# Mutating a nanobody against a Novosphingobium DUF1330 protein

The target was a DUF1330 domain-containing protein from Novosphingobium.

Target sequence: MASYVLSMMNKHDLAKYGEYMAQGFVSLEGLPFEVVVGENLETLEGTAPGSSVVLMKFPDKDAAMKWYRSEAYQKAIPIRHQAAETIFAVHFTDDQ

Starting nanobody, numbered sequentially along the chain: EVQLVESGGGLVQAGGFLRLSCELRGSTFDGAFVAWFRQAPGKEREFVAGMLLGPIDVEFVKGRFTISRDNAKSTVYLQMSSLKPEDTAIYFCARGRRGRMTFLAETFKYWGRGTQVTVSS

This is the structural model for those sequences.
């Protein structure tokens, strides 16, 4: 059962966003994860409230929450907020 | 066609230093996610370090090794220091698609042939 973290944002400082990514990477050490980044979104239906989307996949909820709640990631969050306006960040599972 | 050519492997004493090179051919560097993996006998390939190449490079490093690049030569380096016998493995360079980053070996399409690193005690 995989866990996902989906976020949408508007990035306004790419250099600072790079700092966020580098700072937060330590929290992912030893975790099998995958990140898909979407930019230059094409709206097919409705209104997209942001211009960047990030989908992360983890093997389970414990891994996703361990990452999100880690000291390394929590220290990186203020840097992300300086670099981008967060529209949302949510967790879900593919539990049937 | 995208090609990855590793070099710089060899035999080195414990505590030593080695720099691996990965030359990227047949594509632009911008937007690529380049990663180093290693595989010891009987084990799965494991992520060592990665770099998202772009206007600003972002490094993804686990442990003692570092990663860098030289745009003039279209080359990404893995700088290995304080080497231990446990670091003995075949080291592979891999390239991912723009907009996708991962530590999972099975998601990479483009691989080099690998370079052997042997660390003697």

All structures described here, and all gains, losses and neutral effects, were computed rather than measured.

## Round 1: V58L and M101K

Under V58L and M101K, the binder's predicted affinity moved downward. In the starting design, Val58 in CDR2 lay against Met21 and Ala22 of a target helix. Met101 in CDR3 touched target Met21 and Val35 and formed a backbone hydrogen bond with the latter. The variant could not be placed reliably, and neither mutation could be blamed individually. The starting design remained the current lead.

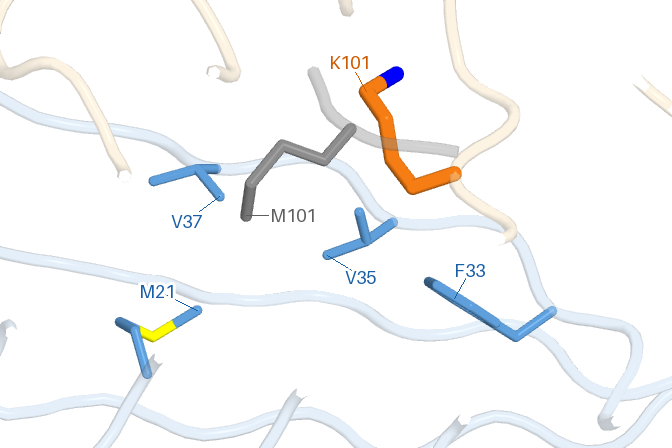
M101K near target Met21, Phe33, Val35 and Val37, with the old side chain gray, the new one orange and target residues blue. In every panel, a dashed line is a polar contact in that particular model; the text follows the consensus of the predictions, so the two can differ.

## Round 2: M101I

M101I pushed predicted binding downward and was dropped. Methionine had reached target Met21 while its backbone paired with target Val35, but isoleucine yielded no dependable complex. Both are hydrophobic, so shape may have mattered: isoleucine branches right beside the backbone and could have crowded that pairing.

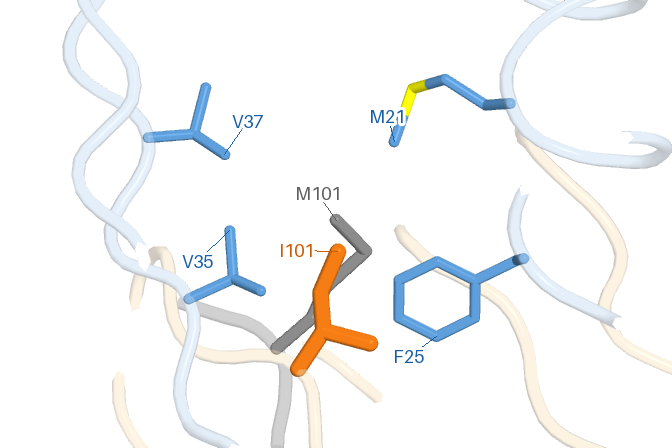
M101I with target Met21, Phe25, Val35 and Val37.

## Round 3: I56T

With I56T, the modelled association seemed to hold. Ile56 in CDR2 had rested on target Leu14 and Ala15, whereas the smaller, more polar threonine made no lasting contact. That hydrophobic patch apparently contributed little. The current lead kept Ile56.

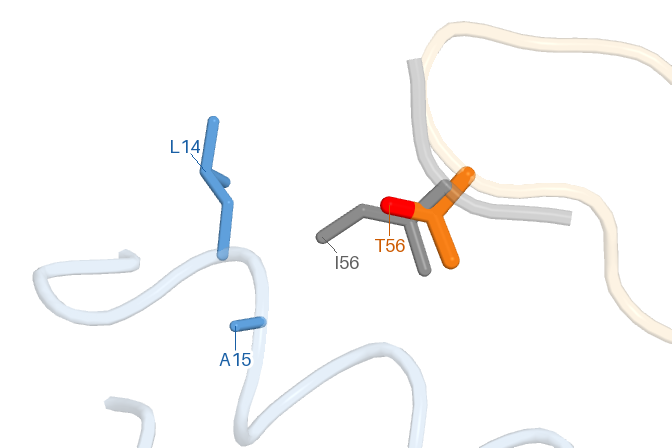
I56T with target Leu14 and Ala15.

## Round 4: F103P and T107K

The predicted affinity of the F103P and T107K variant was far higher than that of the current lead. In CDR3, Phe103 had contacted target Phe25 and Phe33, and proline retained only Phe33. Binder Thr107 had merely grazed target Glu34, while lysine lay against it and formed a salt bridge.

The longer, positive side chain plausibly suited this acidic strand residue, and proline may have stiffened the loop, but their contributions were not separated. Both mutations were carried forward.

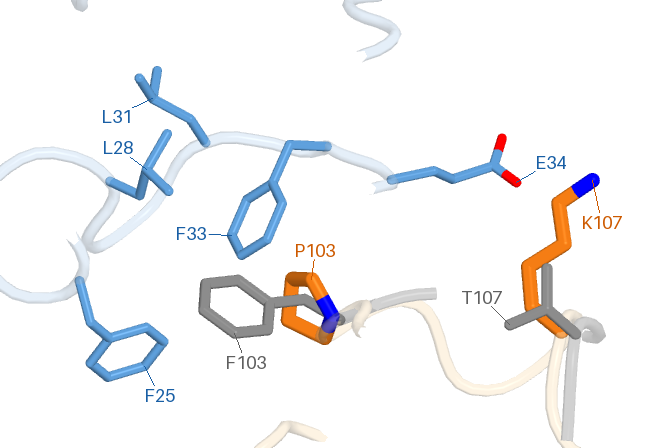
F103P and T107K with target Phe25, Leu28, Leu31, Phe33 and Glu34.

## Round 5: R100Y

Under R100Y, computed affinity moved upward. Binder Arg100 had formed a salt bridge with target Glu34 in the starting design, but in the current lead, where Lys107 engaged that glutamate, it touched only target Val36. Tyrosine packed against both target residues and hydrogen-bonded to Glu34. An aromatic ring with a polar tip probably suited this mixed hydrophobic and acidic surface. Tyr100 joined the current lead.

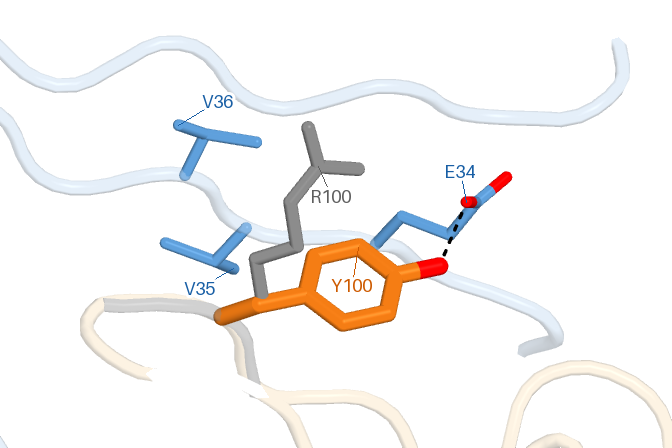
R100Y with target Glu34, Val35 and Val36.

## Round 6: G99Y and Y100I

Together, G99Y and Y100I pushed predicted binding sharply downward. Position 99 in CDR3 kept its backbone hydrogen bond with target Val37, and its new ring added no contact. Binder Ile100 still touched target Glu34 and Val36 but could not supply tyrosine's hydrogen bond. That loss was a plausible cause, though the paired mutations left it unproven. Neither was kept.

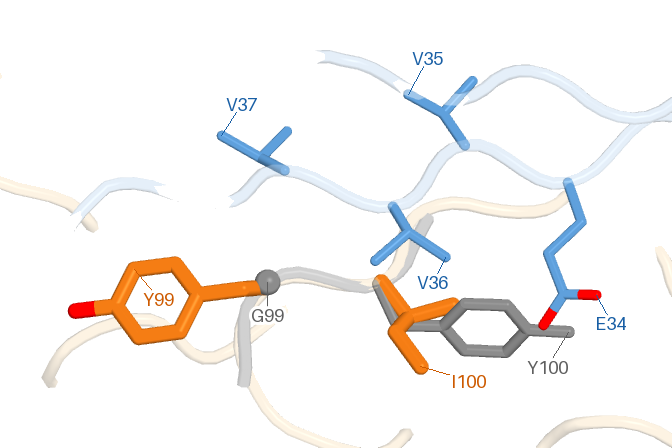
G99Y and Y100I with target Glu34, Val35, Val36 and Val37.

## Round 7: M101L and P103R

With M101L and P103R, the computed association appeared about unchanged. Binder Leu101 preserved the backbone bond to target Val35 but lost methionine's packing against Met21 and Val35. Binder Arg103 contacted target Phe25 and Phe33 and hydrogen-bonded to the backbone of Phe25 and Leu28, while binder Phe60 gained contact with target Ala22. Gains and losses may have cancelled, or each may have been minor. The current lead stood.

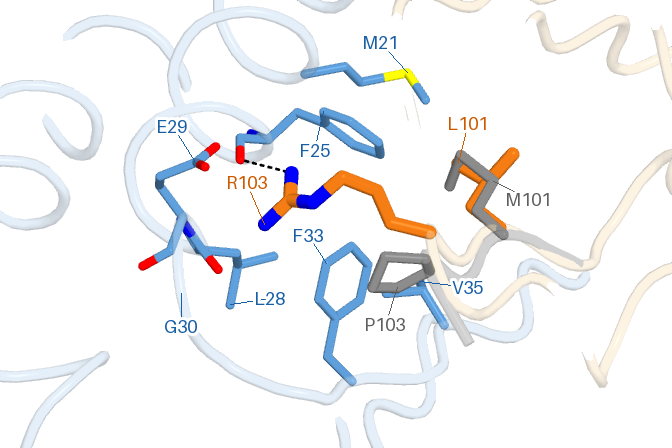
M101L and P103R with target residues including Met21, Phe25, Leu28, Phe33 and Val35.

## Round 8: K109P

The K109P variant's predicted affinity was about the same as the current lead's. Neither lysine nor proline at this CDR3 position engaged the target consistently, and the loop seemed to tolerate both the lost charge and the constrained backbone. The mutation was not adopted.

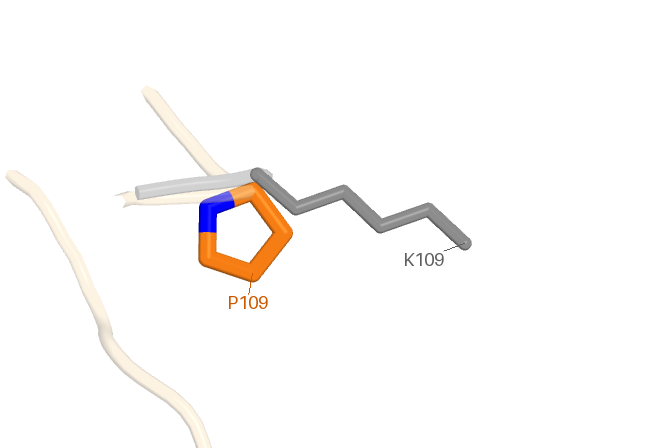
K109P, with no target residue near enough to be drawn.

## Round 9: G99W

Under G99W, modelled affinity hardly moved. Tryptophan maintained the backbone hydrogen bond to target Val37 and also leaned on that residue, without evident benefit. This tolerance of a large ring suggested that Y100I had been the costlier mutation in round 6. Gly99 stayed in the current lead.

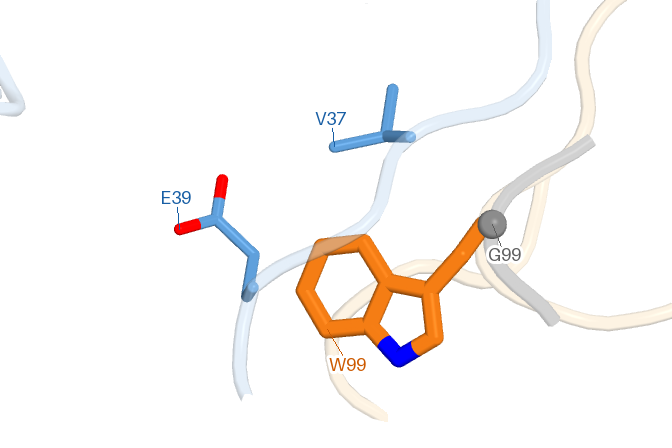
G99W with target Val37 and Glu39.

## Round 10: M101R

Basically, M101R left predicted binding where it was. Arginine kept the backbone bond with target Val35 but gave up the packing on target Met21 and Val35, and binder Lys107 stopped packing against target Glu34. As with leucine, the backbone pairing seemed to matter more than methionine's side-chain contacts. Met101 was retained.

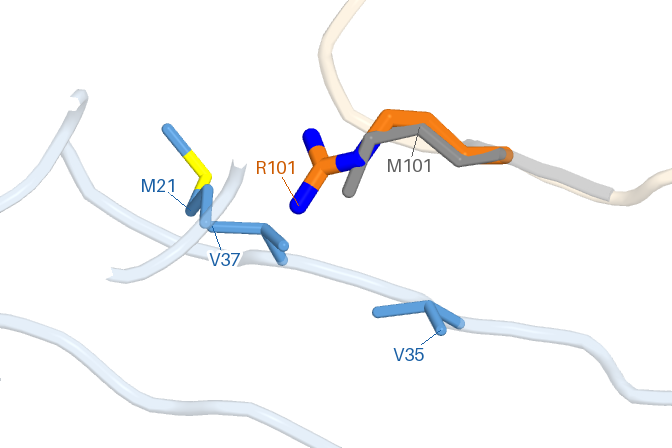
M101R with target Met21, Val35 and Val37.

## Round 11: I56N

With I56N, the predicted association seemed to hold. In the current lead, Ile56 sat against target Ala15, which asparagine only brushed. Like threonine earlier, a small polar residue cost little here, suggesting that this contact was peripheral. The current lead was unchanged.

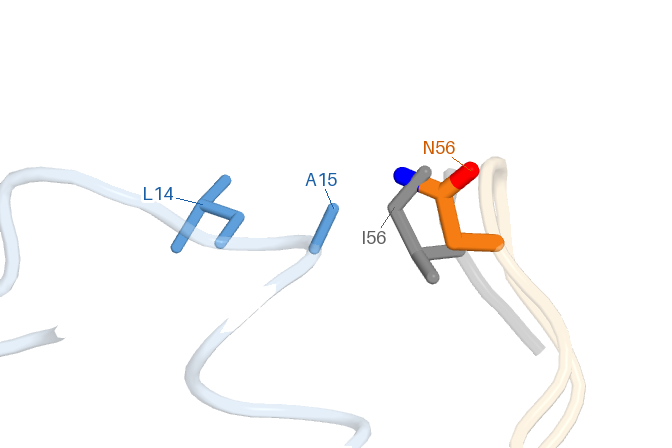
I56N with target Leu14 and Ala15.

## Round 12: V58N and L104F

The V58N and L104F variant's computed affinity was far lower than the current lead's. Binder Val58 had nestled against Gly18, Met21 and Ala22 of the target helix, and binder Leu104 against target Pro32 and Glu34. No trustworthy arrangement emerged for the variant. A polar amide on a nonpolar helix face could have been costly, as could a bulkier ring at position 104. Both mutations were discarded.

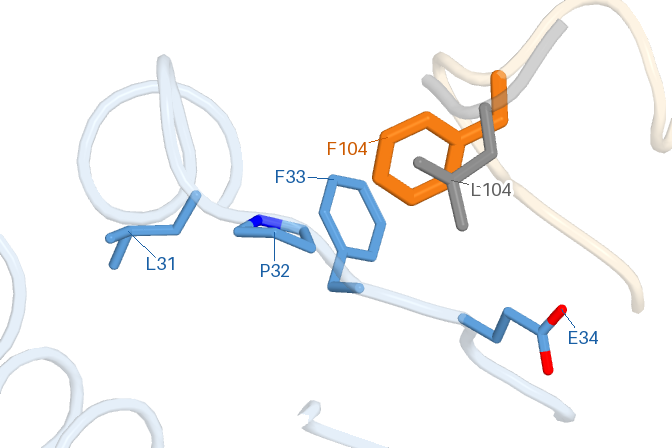
L104F with target Leu31, Pro32, Phe33 and Glu34.

## Round 13: F29L

Under F29L, predicted affinity moved upward. Neither phenylalanine nor leucine at this CDR1 position made persistent contact with the target, so the contacts did not explain the gain. An indirect effect on the binder's loops was possible. Leu29 entered the current lead.

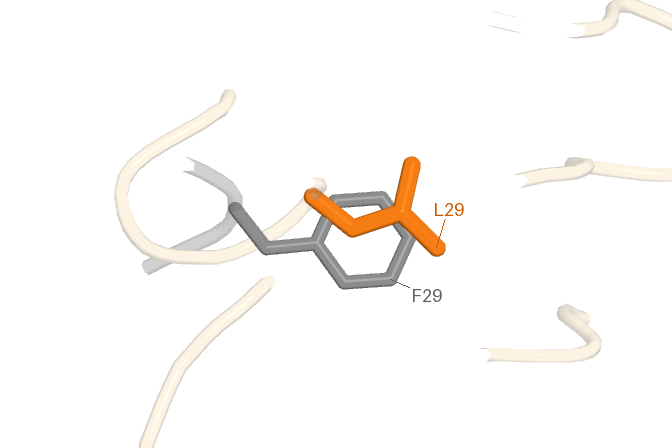
F29L, with no target residue close enough to show.

## Round 14: Y100R and K107E

Y100R and K107E pushed modelled binding steeply downward. Both mutations replaced partners of target Glu34: Tyr100 had donated a hydrogen bond to it, and Lys107 had formed a salt bridge. The variant had no reliable placement. Glutamate at position 107 would be expected to repel Glu34, and restoring Arg100 undid an earlier gain, so both may have contributed. Neither was carried forward.

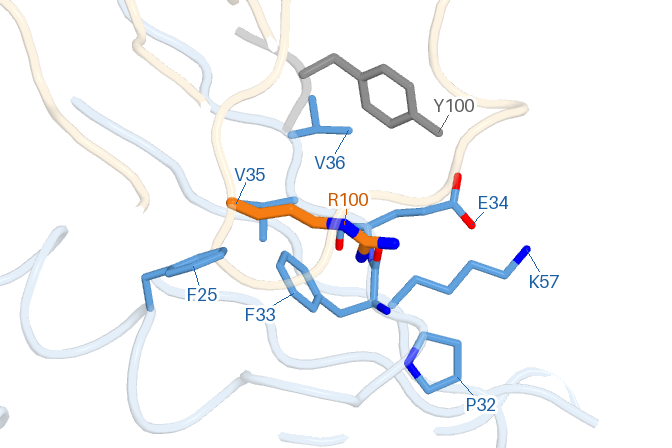
Y100R, with the variant overlaid on the earlier design's pose, near target residues including Phe33, Glu34, Val35 and Val36.

## Round 15: I56R and T102I

With I56R and T102I, the predicted association deteriorated greatly. Binder Ile56 had touched target Leu14, while Thr102 in CDR3 had hydrogen-bonded to the backbone of target Phe33 and lain against Glu34. The variant's binding geometry was uncertain. Since position 56 had tolerated other mutations, losing threonine's hydroxyl was the likelier cause, although a long, charged Arg56 could also have interfered. The current lead stood.

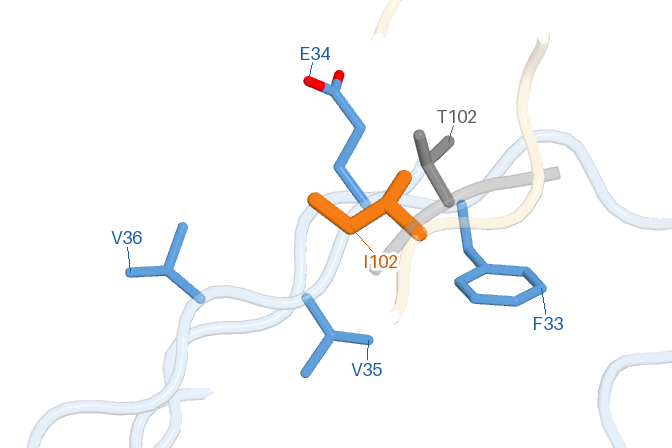
T102I, with the variant overlaid on the earlier design's pose, beside target Phe33, Glu34, Val35 and Val36.

## Round 16: L52Q and Y100M

The L52Q and Y100M variant's expected affinity was far below that of the current lead. Leu52 in CDR2 had packed against target Met21, which the polar glutamine scarcely reached. Binder Met100 still touched target Glu34 but lacked tyrosine's hydrogen bond and its contact with target Val36. Contacts thinned at both helix and strand, and either loss could have driven the decline. The pair was dropped.

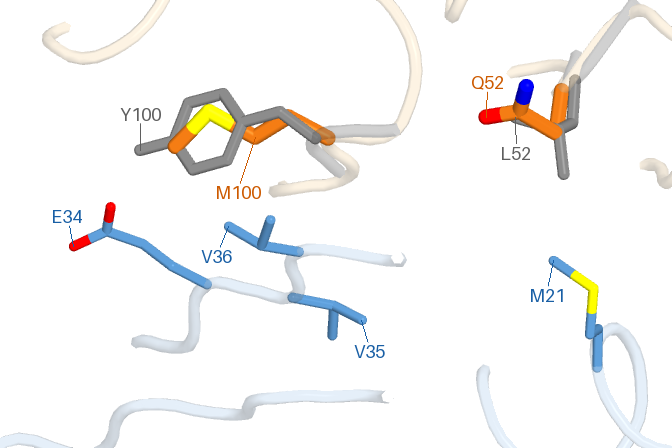
L52Q and Y100M with target Met21, Glu34, Val35 and Val36.

## Round 17: T102E

Under T102E, computed affinity moved far downward. Threonine had bonded to the backbone of target Phe33 while touching Glu34, and with glutamate no convincing complex was obtained. The mutation removed the hydroxyl and probably brought a negative charge close to target Glu34. Together with round 15, this suggested a need for a short hydrogen-bonding side chain. The binder kept Thr102.

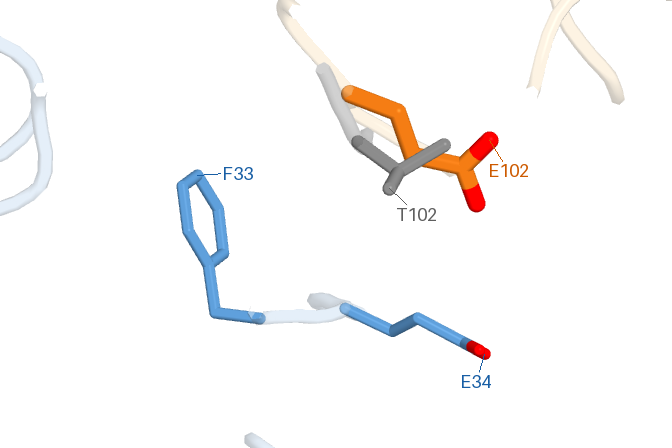
T102E with target Phe33 and Glu34.

## The design with F29L, R100Y, F103P and T107K

The best design overall carried these four mutations and was predicted to bind far better than the starting nanobody, with a confidently modelled interface.

Final sequence: EVQLVESGGGLVQAGGFLRLSCELRGSTLDGAFVAWFRQAPGKEREFVAGMLLGPIDVEFVKGRFTISRDNAKSTVYLQMSSLKPEDTAIYFCARGRRGYMTPLAEKFKYWGRGTQVTVSS

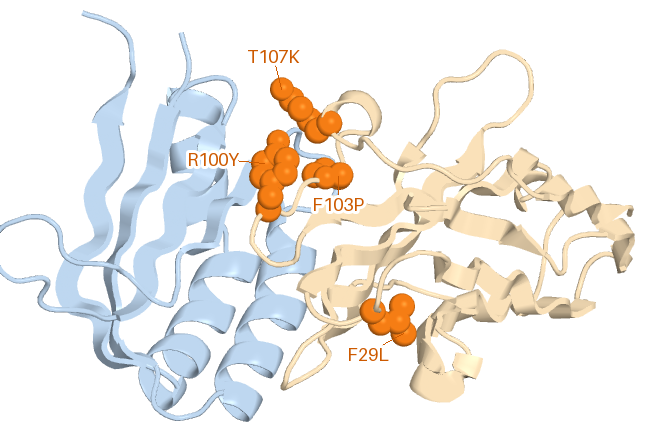
The whole final complex, with the target pale blue, the binder pale orange and side chains that differ from the start as orange spheres.

## What the target wanted from a binder

The predictions favored a CDR3 running along the target strand, with binder positions 99 and 101 bonded backbone to backbone to target Val37 and Val35. Their side chains had some freedom, although isoleucine at 101 was disfavored. Around target Glu34, the preferred set was a hydrogen-bonding aromatic at 100, threonine at 102 reaching the Phe33 backbone, and a positive lysine at 107, whose gain came jointly with proline at 103.

The best design covered Met21, Ala22 and Phe25 of the target helix with nonpolar Phe47, Leu52, Val58 and Phe60. Binder Lys62 paired with target Glu29, and binder Leu104 rested on target Pro32. None of these binder residues was tested alone. Leucine was favored over phenylalanine at binder position 29 without steady target contact, while positions 56 and 109 tolerated the single mutations tried.

The predictions argued against acidic residues near target Glu34 and against giving up the hydroxyls of binder Tyr100 or Thr102. More tentatively, since the evidence came from paired mutations, they disfavored polar residues at binder positions 52 and 58 and extra bulk at 104.